# Fitting an antibody to a Toprim domain protein

How does an antibody grip a surface that mixes charged side chains, aromatic rings and exposed loop backbone? Polar groups need new partners when they give up water, while rings and nonpolar patches need a close fit. That is the problem posed by this site on a Toprim domain-containing protein from candidate division MSBL1.

Target: MLSSEALEEIEKILDEIRQISKEGTPIIVEGEKDEKSLRELDIKGPIYHISGNQKSTLNFLESLRGYEKVVVLTDFDQEGDKLARFSSKHLPKLGVDAELDLRKKLKKYVRKGVKDIEGLSKFFKREKLENSKDNSRVNQNP

Starting antibody Fv: VH: QVQLVQSGAEVKKPGASVKVSCKAFGYTFTSSIVHWVRQAPGQGLEWVGWIHTKKGMTNYAQKFQGRVTMTRDTSISTAYMELSRLRSDDTAVYYCARPLPYSPKLAIWGQGTMVTVSS VL: DIQMTQSPSSVSASVGDRVTIACRASESIIRHLNWYQQRPGKAPQLLIYAASYLQSGVPSRFSGSGSGTDFTLTINSLQPEDFATYYCQQSVGGTFTFGGGTKLEIK

Predicted starting complex, target first:
Amino acid sequence: MLSSEALEEIEKILDEIRQISKEGTPIIVEGEKDEKSLRELDIKGPIYHISGNQKSTLNFLESLRGYEKVVVLTDFDQEGDKLARFSSKHLPKLGVDAELDLRKKLKKYVRKGVKDIEGLSKFFKREKLENSKDNSRVNQNP
Amino acid sequence: QVQLVQSGAEVKKPGASVKVSCKAFGYTFTSSIVHWVRQAPGQGLEWVGWIHTKKGMTNYAQKFQGRVTMTRDTSISTAYMELSRLRSDDTAVYYCARPLPYSPKLAIWGQGTMVTVSS
Amino acid sequence: DIQMTQSPSSVSASVGDRVTIACRASESIIRHLNWYQQRPGKAPQLLIYAASYLQSGVPSRFSGSGSGTDFTLTINSLQPEDFATYYCQQSVGGTFTFGGGTKLEIK
């Protein structure tokens, strides 16, 4: 269960992602279900899937040439970490700035409760509901 | 305000070269890729290439490989496109354009530079 | 380079009509497709990016759809200012290719 302070920080991170996405900066995720989760969190800009139509991860990253910046939101597990590191190594060679800090900040708060982007929307909404219940109990007296 | 201001019209003979400039205002020049797009009279848009202003990396349309050179001078926030061995079918308006931040959507365009190639 | 085919090359329509313009890529471009409007004597203006996202300040009567190889620009309830030439453009792999354009003329 997340504290009120942690939930506030997650909301700030999501707001930053929402704003960057609204400006047209693409987000890369592993698959279609990850995109669905982000759409449920009101992220409305372009989202591209690493596991989409490309032959390899490197071919996928090469398709992003011409972008100035991308936001990397791979899963919070070991494989997601490997994909994030691979992206951070290769995107600059293609002239693309890889935004990884937002993923790192988000992972810090959520990794005990969710391992993937696919589950992020449900996890955050559940934690917000539970936090609202706890605030009511605290206000009523311990 | 963000804008791109291009050099003036050019008249050239076949076989010559032309160098068009594109000066950036209202933003950090090295934060954005600059594209070049041309349009022959009465014709459609044709992408020529782009230059990464910070790193100097370029990518050219296959049709222009070997004839086009894109450069920039970051000290004066200016991109350049040089097209060599000009032919009459290179007569066109040449636009520079940049994406809005962080996306390859060309939202800011220069006013265009008419290059006329005639004998 | 990826070839982009637009159809029709021209269309005649009246104010209030619905118009659909098609764009086809020679190979999959996923959703890396933009749409531009160009009025006579003016530089092109961005309408839609990443196949379906409306650029800021563009009226909601414009919409885009499609993925892979087949894409559509739709203009609902044409206005006098919509009579222009429309271009699709792909941006996969750092190359940019425009379609041949569709001229929308007043009937």
């Amino acid at each position: 269960m997340l504290s009120s302070e942690a939930l506030e920080e997650i909301e700030k991170i999501l707001d930053e992602i929402r704003q960057i996405s609204k400006e047209g900066t693409p987000i890369i995720v592993e698959g279609e279900k990850d995109e669905k989760s982000l759409r449920e969190l009101d992220i409305k800009g372009p989202i591209y899937h690493i596991s989409g139509n490309q032959k390899s991860t490197l071919n996928f990253l090469e398709s992003l040439r011409g972008y100035e910046k991308v936001v990397v939101l791979t899963d919070f597990d070991q494989e997601g970490d490997k994909l994030a590191r691979f992206s951070s190594k290769h995107l600059p060679k293609l002239g693309v700035d890889a935004e990884l800090d937002l993923r790192k900040k988000l992972k810090k708060y959520v990794r005990k409760g969710v391992k993937d982007i696919e589950g992020l929307s449900k996890f955050f909404k559940r934690e917000k509901l539970e936090n609202s219940k706890d605030n009511s109990r605290v206000n009523q007296n311990p | 305000q963000v804008q791109l201001v291009q050099s003036g019209a050019e008249v050239k003979k076949p076989g010559a070269s032309v160098k068009v400039s594109c000066k950036a205002f209202g933003y950090t020049f090295t934060s954005s890729i600059v594209h070049w797009v041309r349009q022959a009279p009465g014709q459609g848009l044709e992408w020529v290439g782009w230059i990464h202003t910070k790193k100097g990396m370029t990518n050219y349309a296959q049709k222009f490989q070997g004839r086009v050179t894109m450069t920039r001078d970051t000290s004066i926030s200016t991109a350049y496109m040089e097209l060599s061995r000009l032919r009459s079918d290179d007569t066109a308006v040449y636009y520079c354009a940049r994406p809005l931040p962080y996306s390859p959507k060309l939202a800011i365009w220069g006013q265009g530079t008419m290059v006329t190639v005639s004998s | 380079d990826i070839q982009m085919t637009q159809s029709p090359s021209s269309v005649s329509a009246s104010v209030g009509d619905r118009v659909t313009i098609a764009c086809r890529a020679s190979e999959s471009i996923i959703r890396h497709l933009n749409w531009y409007q160009q009025r006579p004597g003016k530089a092109p203006q961005l309408l839609i990016y990443a196949a379906s996202y409306l650029q800021s300040g563009v009226p909601s009567r414009f919409s885009g759809s499609g993925s892979g190889t087949d894409f559509t620009l739709t203009i609902n309830s044409l206005q006098p200012e919509d009579f222009a030439t429309y271009y699709c453009q792909q941006s996969v792999g750092g190359t940019f290719t425009f379609g041949g354009g569709t001229k929308l003329e007043i009937k």

All structures and binding effects here are computed, not measured, and may be mistaken. HC and LC mark the antibody's heavy and light chains, each numbered sequentially; residues without a chain label belong to the target. Each trial makes a replacement in the working design, the best one so far.

## The heavy chain near Gly95

Trial 1. Is HC K55H, in CDR-H2, worth making?

Prediction: Probably not; binding is expected to fall. HC Lys55 hydrogen-bonds to the backbone of Pro92. The shorter histidine may not reach, but this variant cannot be placed reliably on the target, so that remains a guess.

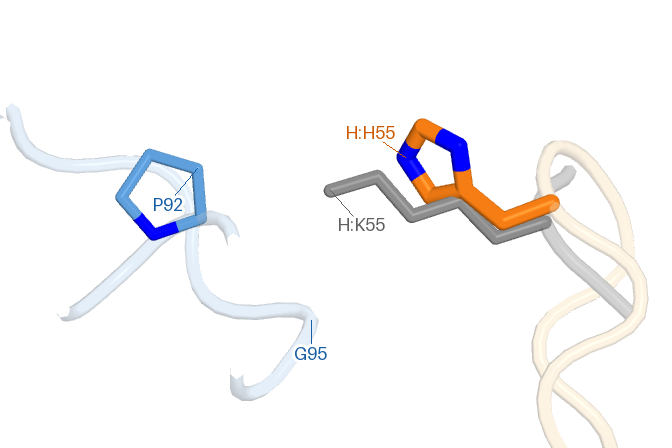
HC K55H near Pro92 and Gly95, with the old side chain gray, the new one orange and target residues blue. These views use one predicted model apiece and draw its polar contacts as dashes; a bond that most other predictions lack is treated as absent in the text.

Trial 2. Does HC I33Y, in CDR-H1, weaken or strengthen binding?

Prediction: It strengthens it. Both residues lie against Gly66 and Glu68. HC Ile33 bonds to Glu68 through its backbone, whereas tyrosine hydrogen-bonds to the backbone of Gly95. Its hydroxyl-tipped ring plausibly adds reach while preserving packing. HC Tyr33 joins the working design.

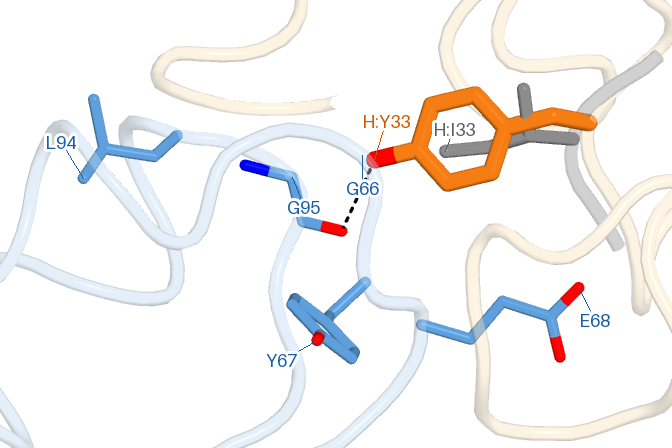
HC I33Y with Gly66, Tyr67, Glu68, Leu94 and Gly95.

## Around Pro46 and Thr25

Trial 3. What happens to binding when CDR-L2 carries LC A50L?

Prediction: It probably deteriorates. The methyl group of LC Ala50 rests on Pro46. Leucine yields no dependable model of the complex, perhaps because its branched side chain needs more room. Alanine stays.

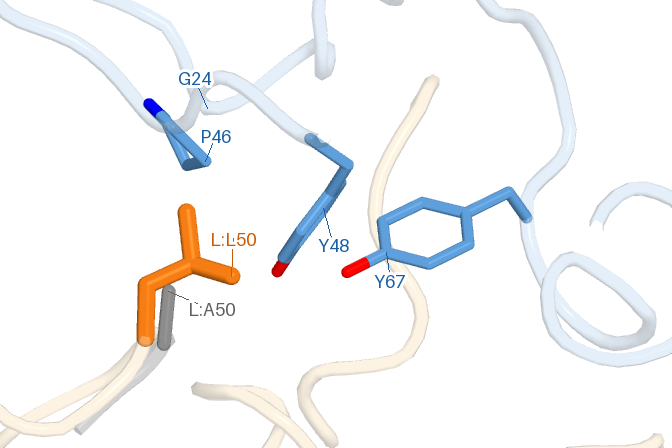
LC A50L laid onto the earlier design's pose, near Gly24, Pro46, Tyr48 and Tyr67.

Trial 4. Would HC Y102A, in CDR-H3, be worthwhile?

Prediction: Probably, yes; a gain in binding is expected. Like tyrosine, alanine touches Thr25 and Lys69 and hydrogen-bonds to Glu68 through its backbone. The ring seems dispensable, though these unchanged contacts do not explain the gain. HC Ala102 is carried forward.

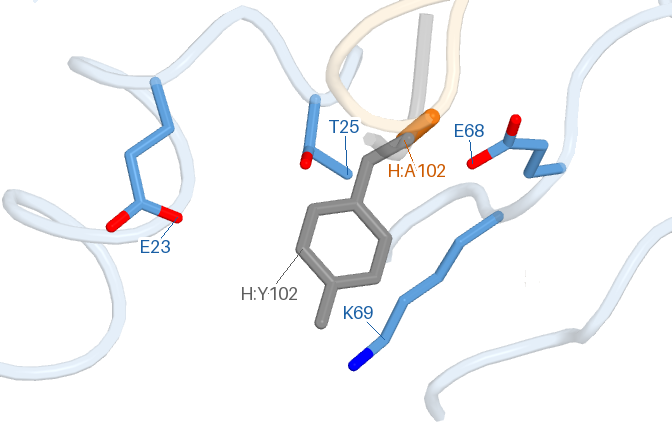
HC Y102A with Glu23, Thr25, Glu68 and Lys69.

## The light chain near Ser63 and Tyr48

Trial 5. Does LC V92Y, in CDR-L3, loosen or tighten binding?

Prediction: It tightens it. LC Val92 only grazes Ser63, while tyrosine settles against it and hydrogen-bonds to Gln54. HC Trp50 and LC Phe96 also pick up packing against Gly66. The longer side chain appears to bridge a gap, and the working design adopts it.

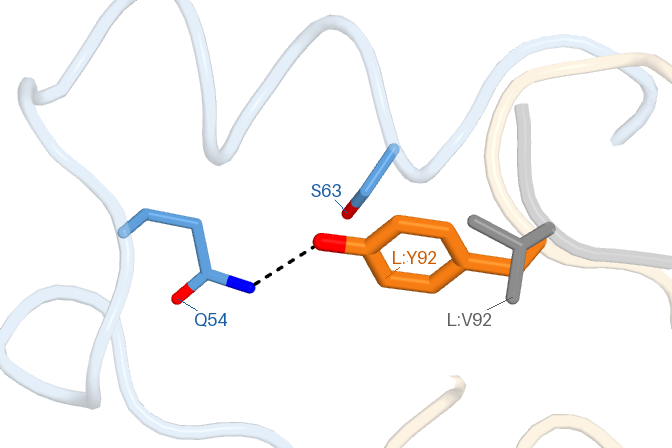
LC V92Y with Gln54 and Ser63.

Trial 6. How does binding respond to LC H32N, in CDR-L1?

Prediction: It probably deteriorates sharply. LC His32 nestles against Tyr48 and Tyr67 and hydrogen-bonds to the latter. Asparagine bonds to both but packs only against Tyr48. HC Tyr33 also loses contacts it has by now formed with Tyr67, and HC Met57 leaves Gly95. New light-chain contacts with Lys22 and Lys44 apparently cannot compensate, suggesting that ring packing matters more here than added hydrogen bonds. Histidine stays.

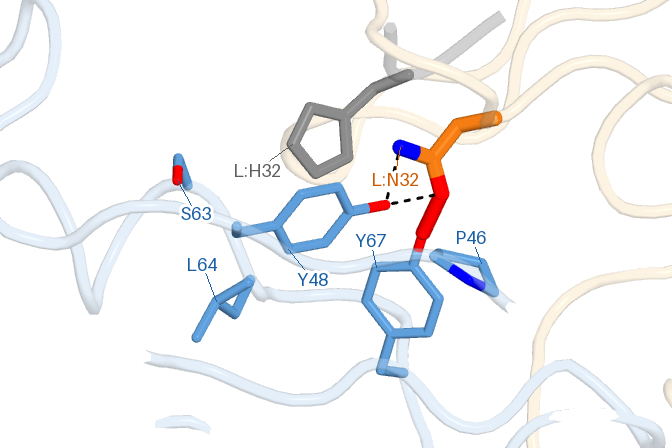
LC H32N with Pro46, Tyr48, Ser63, Leu64 and Tyr67.

## The margins of the interface

Trial 7. Is there a case for LC I29V, in CDR-L1?

Prediction: Not for binding; no change is expected. Neither residue makes lasting contact with the target, which may be why trimming one carbon matters little. Isoleucine remains.

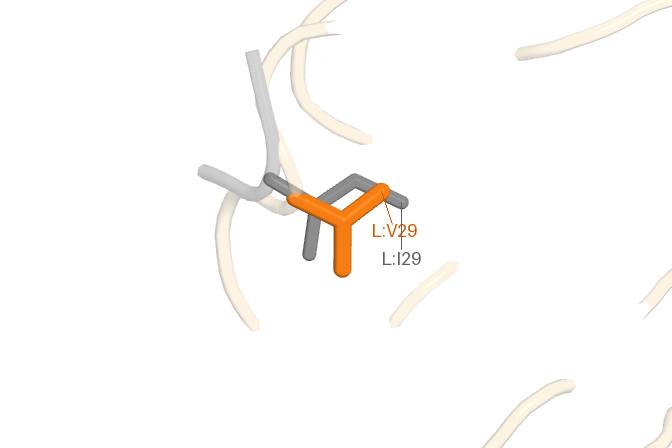
LC I29V, with no target residue close enough to draw.

Trial 8. Does HC T58L, in CDR-H2, weaken or strengthen binding?

Prediction: Neither; it holds steady. Threonine and leucine both merely brush Arg65, so the added hydrophobic surface probably has little to cover. LC Phe96 loses its Gly66 contact at no evident cost. The replacement is set aside.

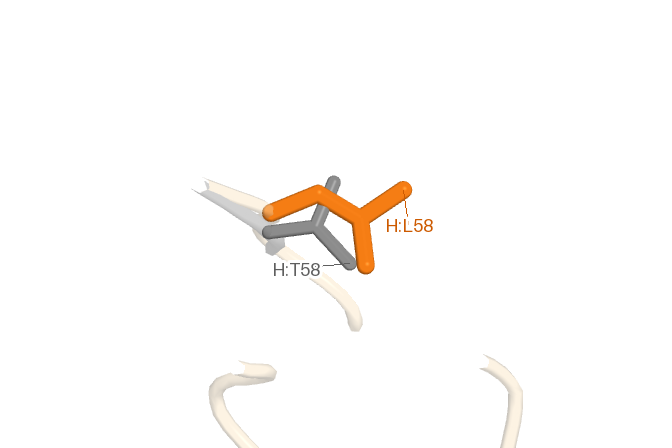
HC T58L, with no target residue within drawing range.

## CDR-H3 and CDR-L1

Trial 9. What happens to binding when CDR-H3 carries HC K105Y?

Prediction: It probably stays level. HC Lys105 hydrogen-bonds to the backbone of Glu23, and tyrosine trades this for a glancing touch on Tyr67. That bond may be worth little, as is common where water competes. Lysine is retained.

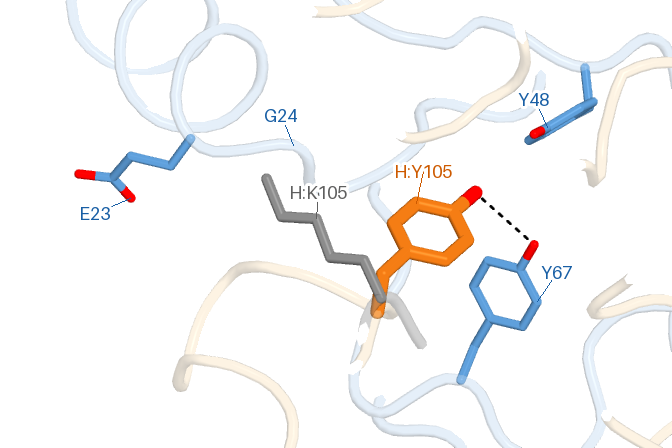
HC K105Y with Glu23, Gly24, Tyr48 and Tyr67.

Trial 10. Is LC I30G, in CDR-L1, worth making?

Prediction: Probably not; weaker binding is expected. In the working design, LC Ile30 leans on Tyr48, whereas glycine has no persistent contact. Lost nonpolar packing is a likely cause, and a more flexible loop could contribute. Isoleucine stays.

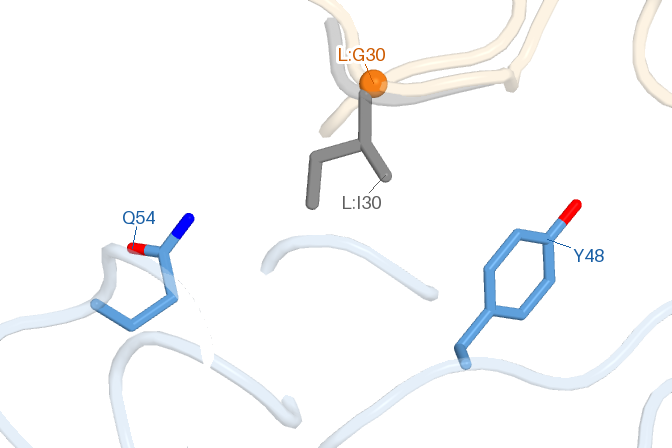
LC I30G with Tyr48 and Gln54.

Trial 11. Does HC A102Y, restoring the original CDR-H3 residue, loosen or tighten binding?

Prediction: Neither; it is about the same. The Thr25 and Lys69 packing and the backbone bond to Glu68 persist. Alanine's earlier advantage does not reappear in this design, which now includes LC Tyr92, and the contacts do not say why. Alanine is kept, though the preference looks uncertain.

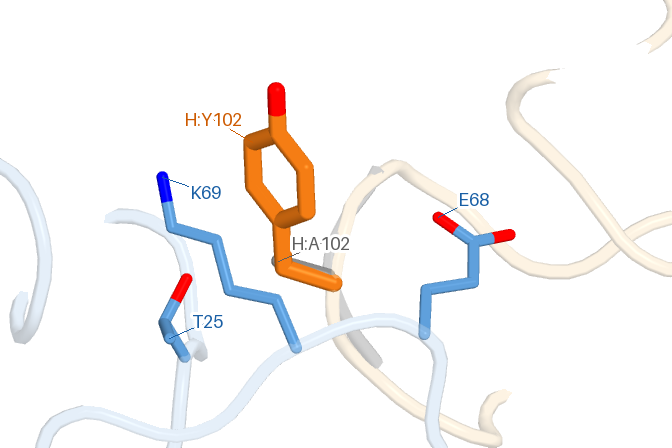
HC A102Y with Thr25, Glu68 and Lys69.

Trial 12. How does binding respond to HC L100R, in CDR-H3?

Prediction: It probably stays level. Arginine could in principle pair with Glu68, but like leucine it only skims that residue. A nearby opposite charge does not guarantee a salt bridge. Leucine remains.

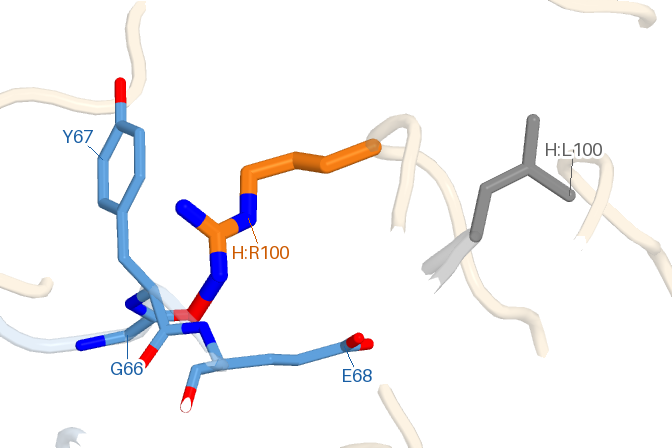
HC L100R near Gly66, Tyr67 and Glu68, with the old binder laid onto the new pose.

## The loop from Arg65 to Glu68

Trial 13. Would HC Y33K, in CDR-H1, be worthwhile?

Prediction: Probably not; binding is expected to drop. Lysine keeps tyrosine's hydrogen bonds to the backbones of Tyr67 and Gly95, and adds a salt bridge and a backbone bond to Glu68. However, it gives up the ring's packing against Gly66 and Tyr67. Although HC Pro104 gains contact with Gly66, HC Trp50 loses it, and HC Ser32 and HC His52 lose hydrogen bonds. Tyrosine seems to support its neighbors as well as cover the loop, and it stays.

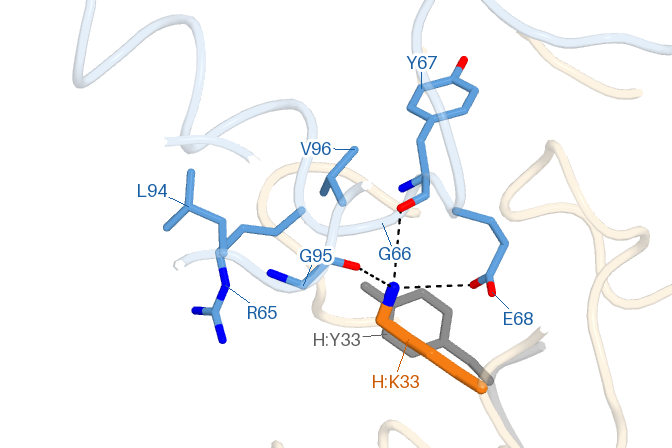
HC Y33K with target residues including Gly66, Tyr67, Glu68 and Gly95.

Trial 14. Does LC G94W, in CDR-L3, weaken or strengthen binding?

Prediction: It weakens it greatly. LC Gly94 and Arg65 share a hydrogen bond between their backbones. Such a close approach may depend on glycine's small size or flexibility, although the tryptophan variant gives no trustworthy pose to confirm this. Glycine is retained.

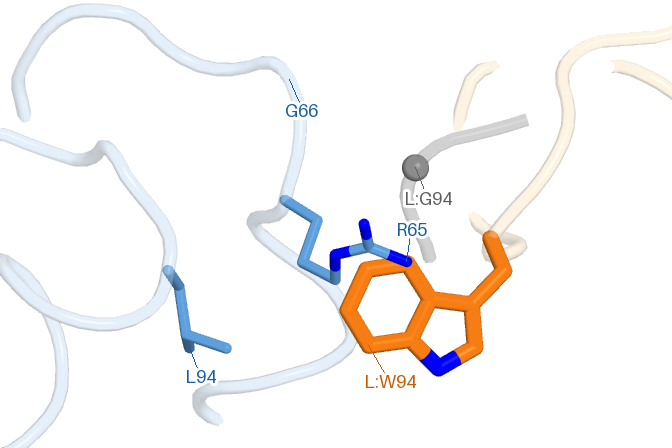
LC G94W laid onto the earlier design's pose, near Arg65, Gly66 and Leu94.

Trial 15. What happens to binding when CDR-H2 carries HC T58K?

Prediction: It probably holds steady. Lysine, like threonine and leucine, hardly meets Arg65. The position seems too peripheral for either charge or hydrophobicity to count, and threonine remains.

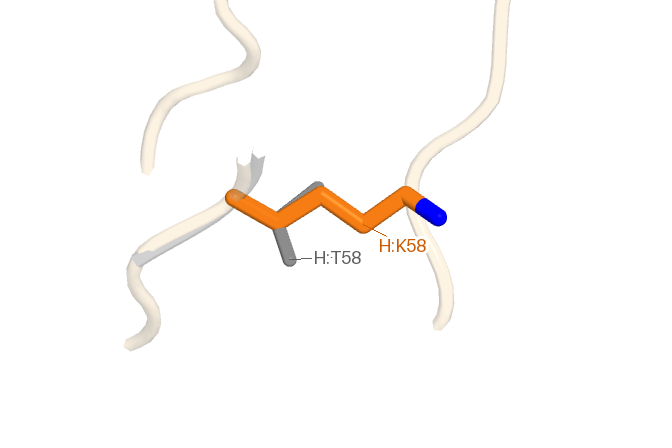
HC T58K, with no target residue near enough to show.

Trial 16. Is there a case for HC W50D, in CDR-H2?

Prediction: Probably not; binding is expected to fall. HC Trp50 covers Gly66, while aspartate forms a salt bridge with Arg65. Further contacts appear with Arg65 and Leu94, but HC Tyr33 loses its hold on Tyr67 and its packing against Glu68. A charge pair again seems a poor substitute for a broad ring on this loop. Tryptophan stays.

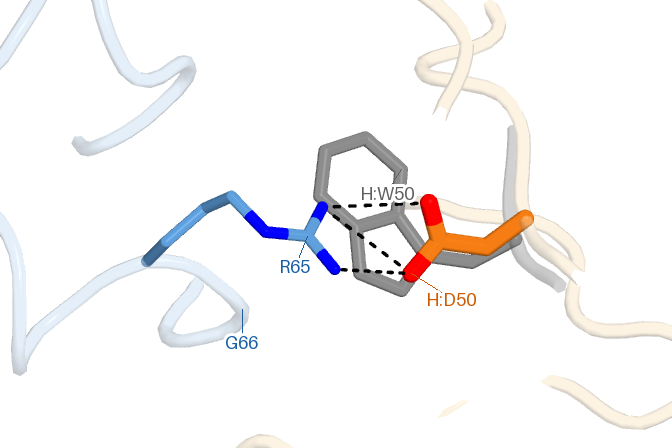
HC W50D with Arg65 and Gly66.

## The whole interface

The best design carries HC I33Y + HC Y102A + LC V92Y. It is predicted to bind far better than the starting antibody, and its interface is modelled with confidence.

Final antibody Fv: VH: QVQLVQSGAEVKKPGASVKVSCKAFGYTFTSSYVHWVRQAPGQGLEWVGWIHTKKGMTNYAQKFQGRVTMTRDTSISTAYMELSRLRSDDTAVYYCARPLPASPKLAIWGQGTMVTVSS VL: DIQMTQSPSSVSASVGDRVTIACRASESIIRHLNWYQQRPGKAPQLLIYAASYLQSGVPSRFSGSGSGTDFTLTINSLQPEDFATYYCQQSYGGTFTFGGGTKLEIK

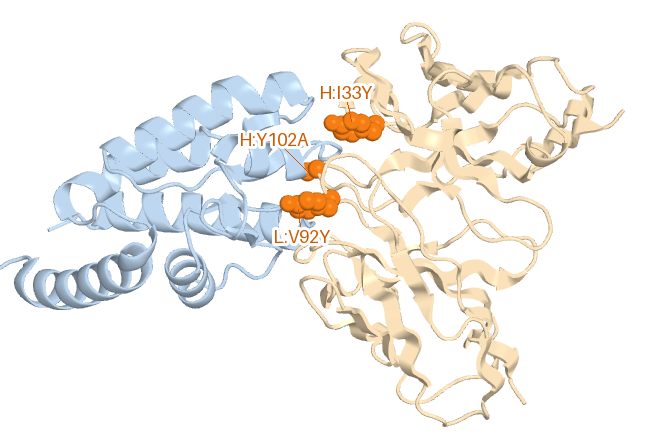
The final complex, with the target pale blue, the binder pale orange and side chains that differ from the start as orange spheres.

What does this target want from a binder? The predictions favor rings along its Gly66 to Glu68 stretch: HC Tyr33, HC Trp50 and LC His32. They also favor tyrosine where it can both pack and reach a polar partner, as HC Tyr33 does with Gly95 and LC Tyr92 with Gln54. Nonpolar LC Ile30 against Tyr48 is worth keeping, as is the long HC Lys55 reaching Pro92.

Small residues are favored at LC Ala50 and especially LC Gly94. Alanine suffices at HC position 102, where the backbone supplies the hydrogen bond. The replacements tried at LC position 29 and HC positions 58, 100 and 105 make little predicted difference. Above all, the predictions advise against adding bulk where the chains already fit closely, and against trading a well-packed ring for a salt bridge or an extra hydrogen bond.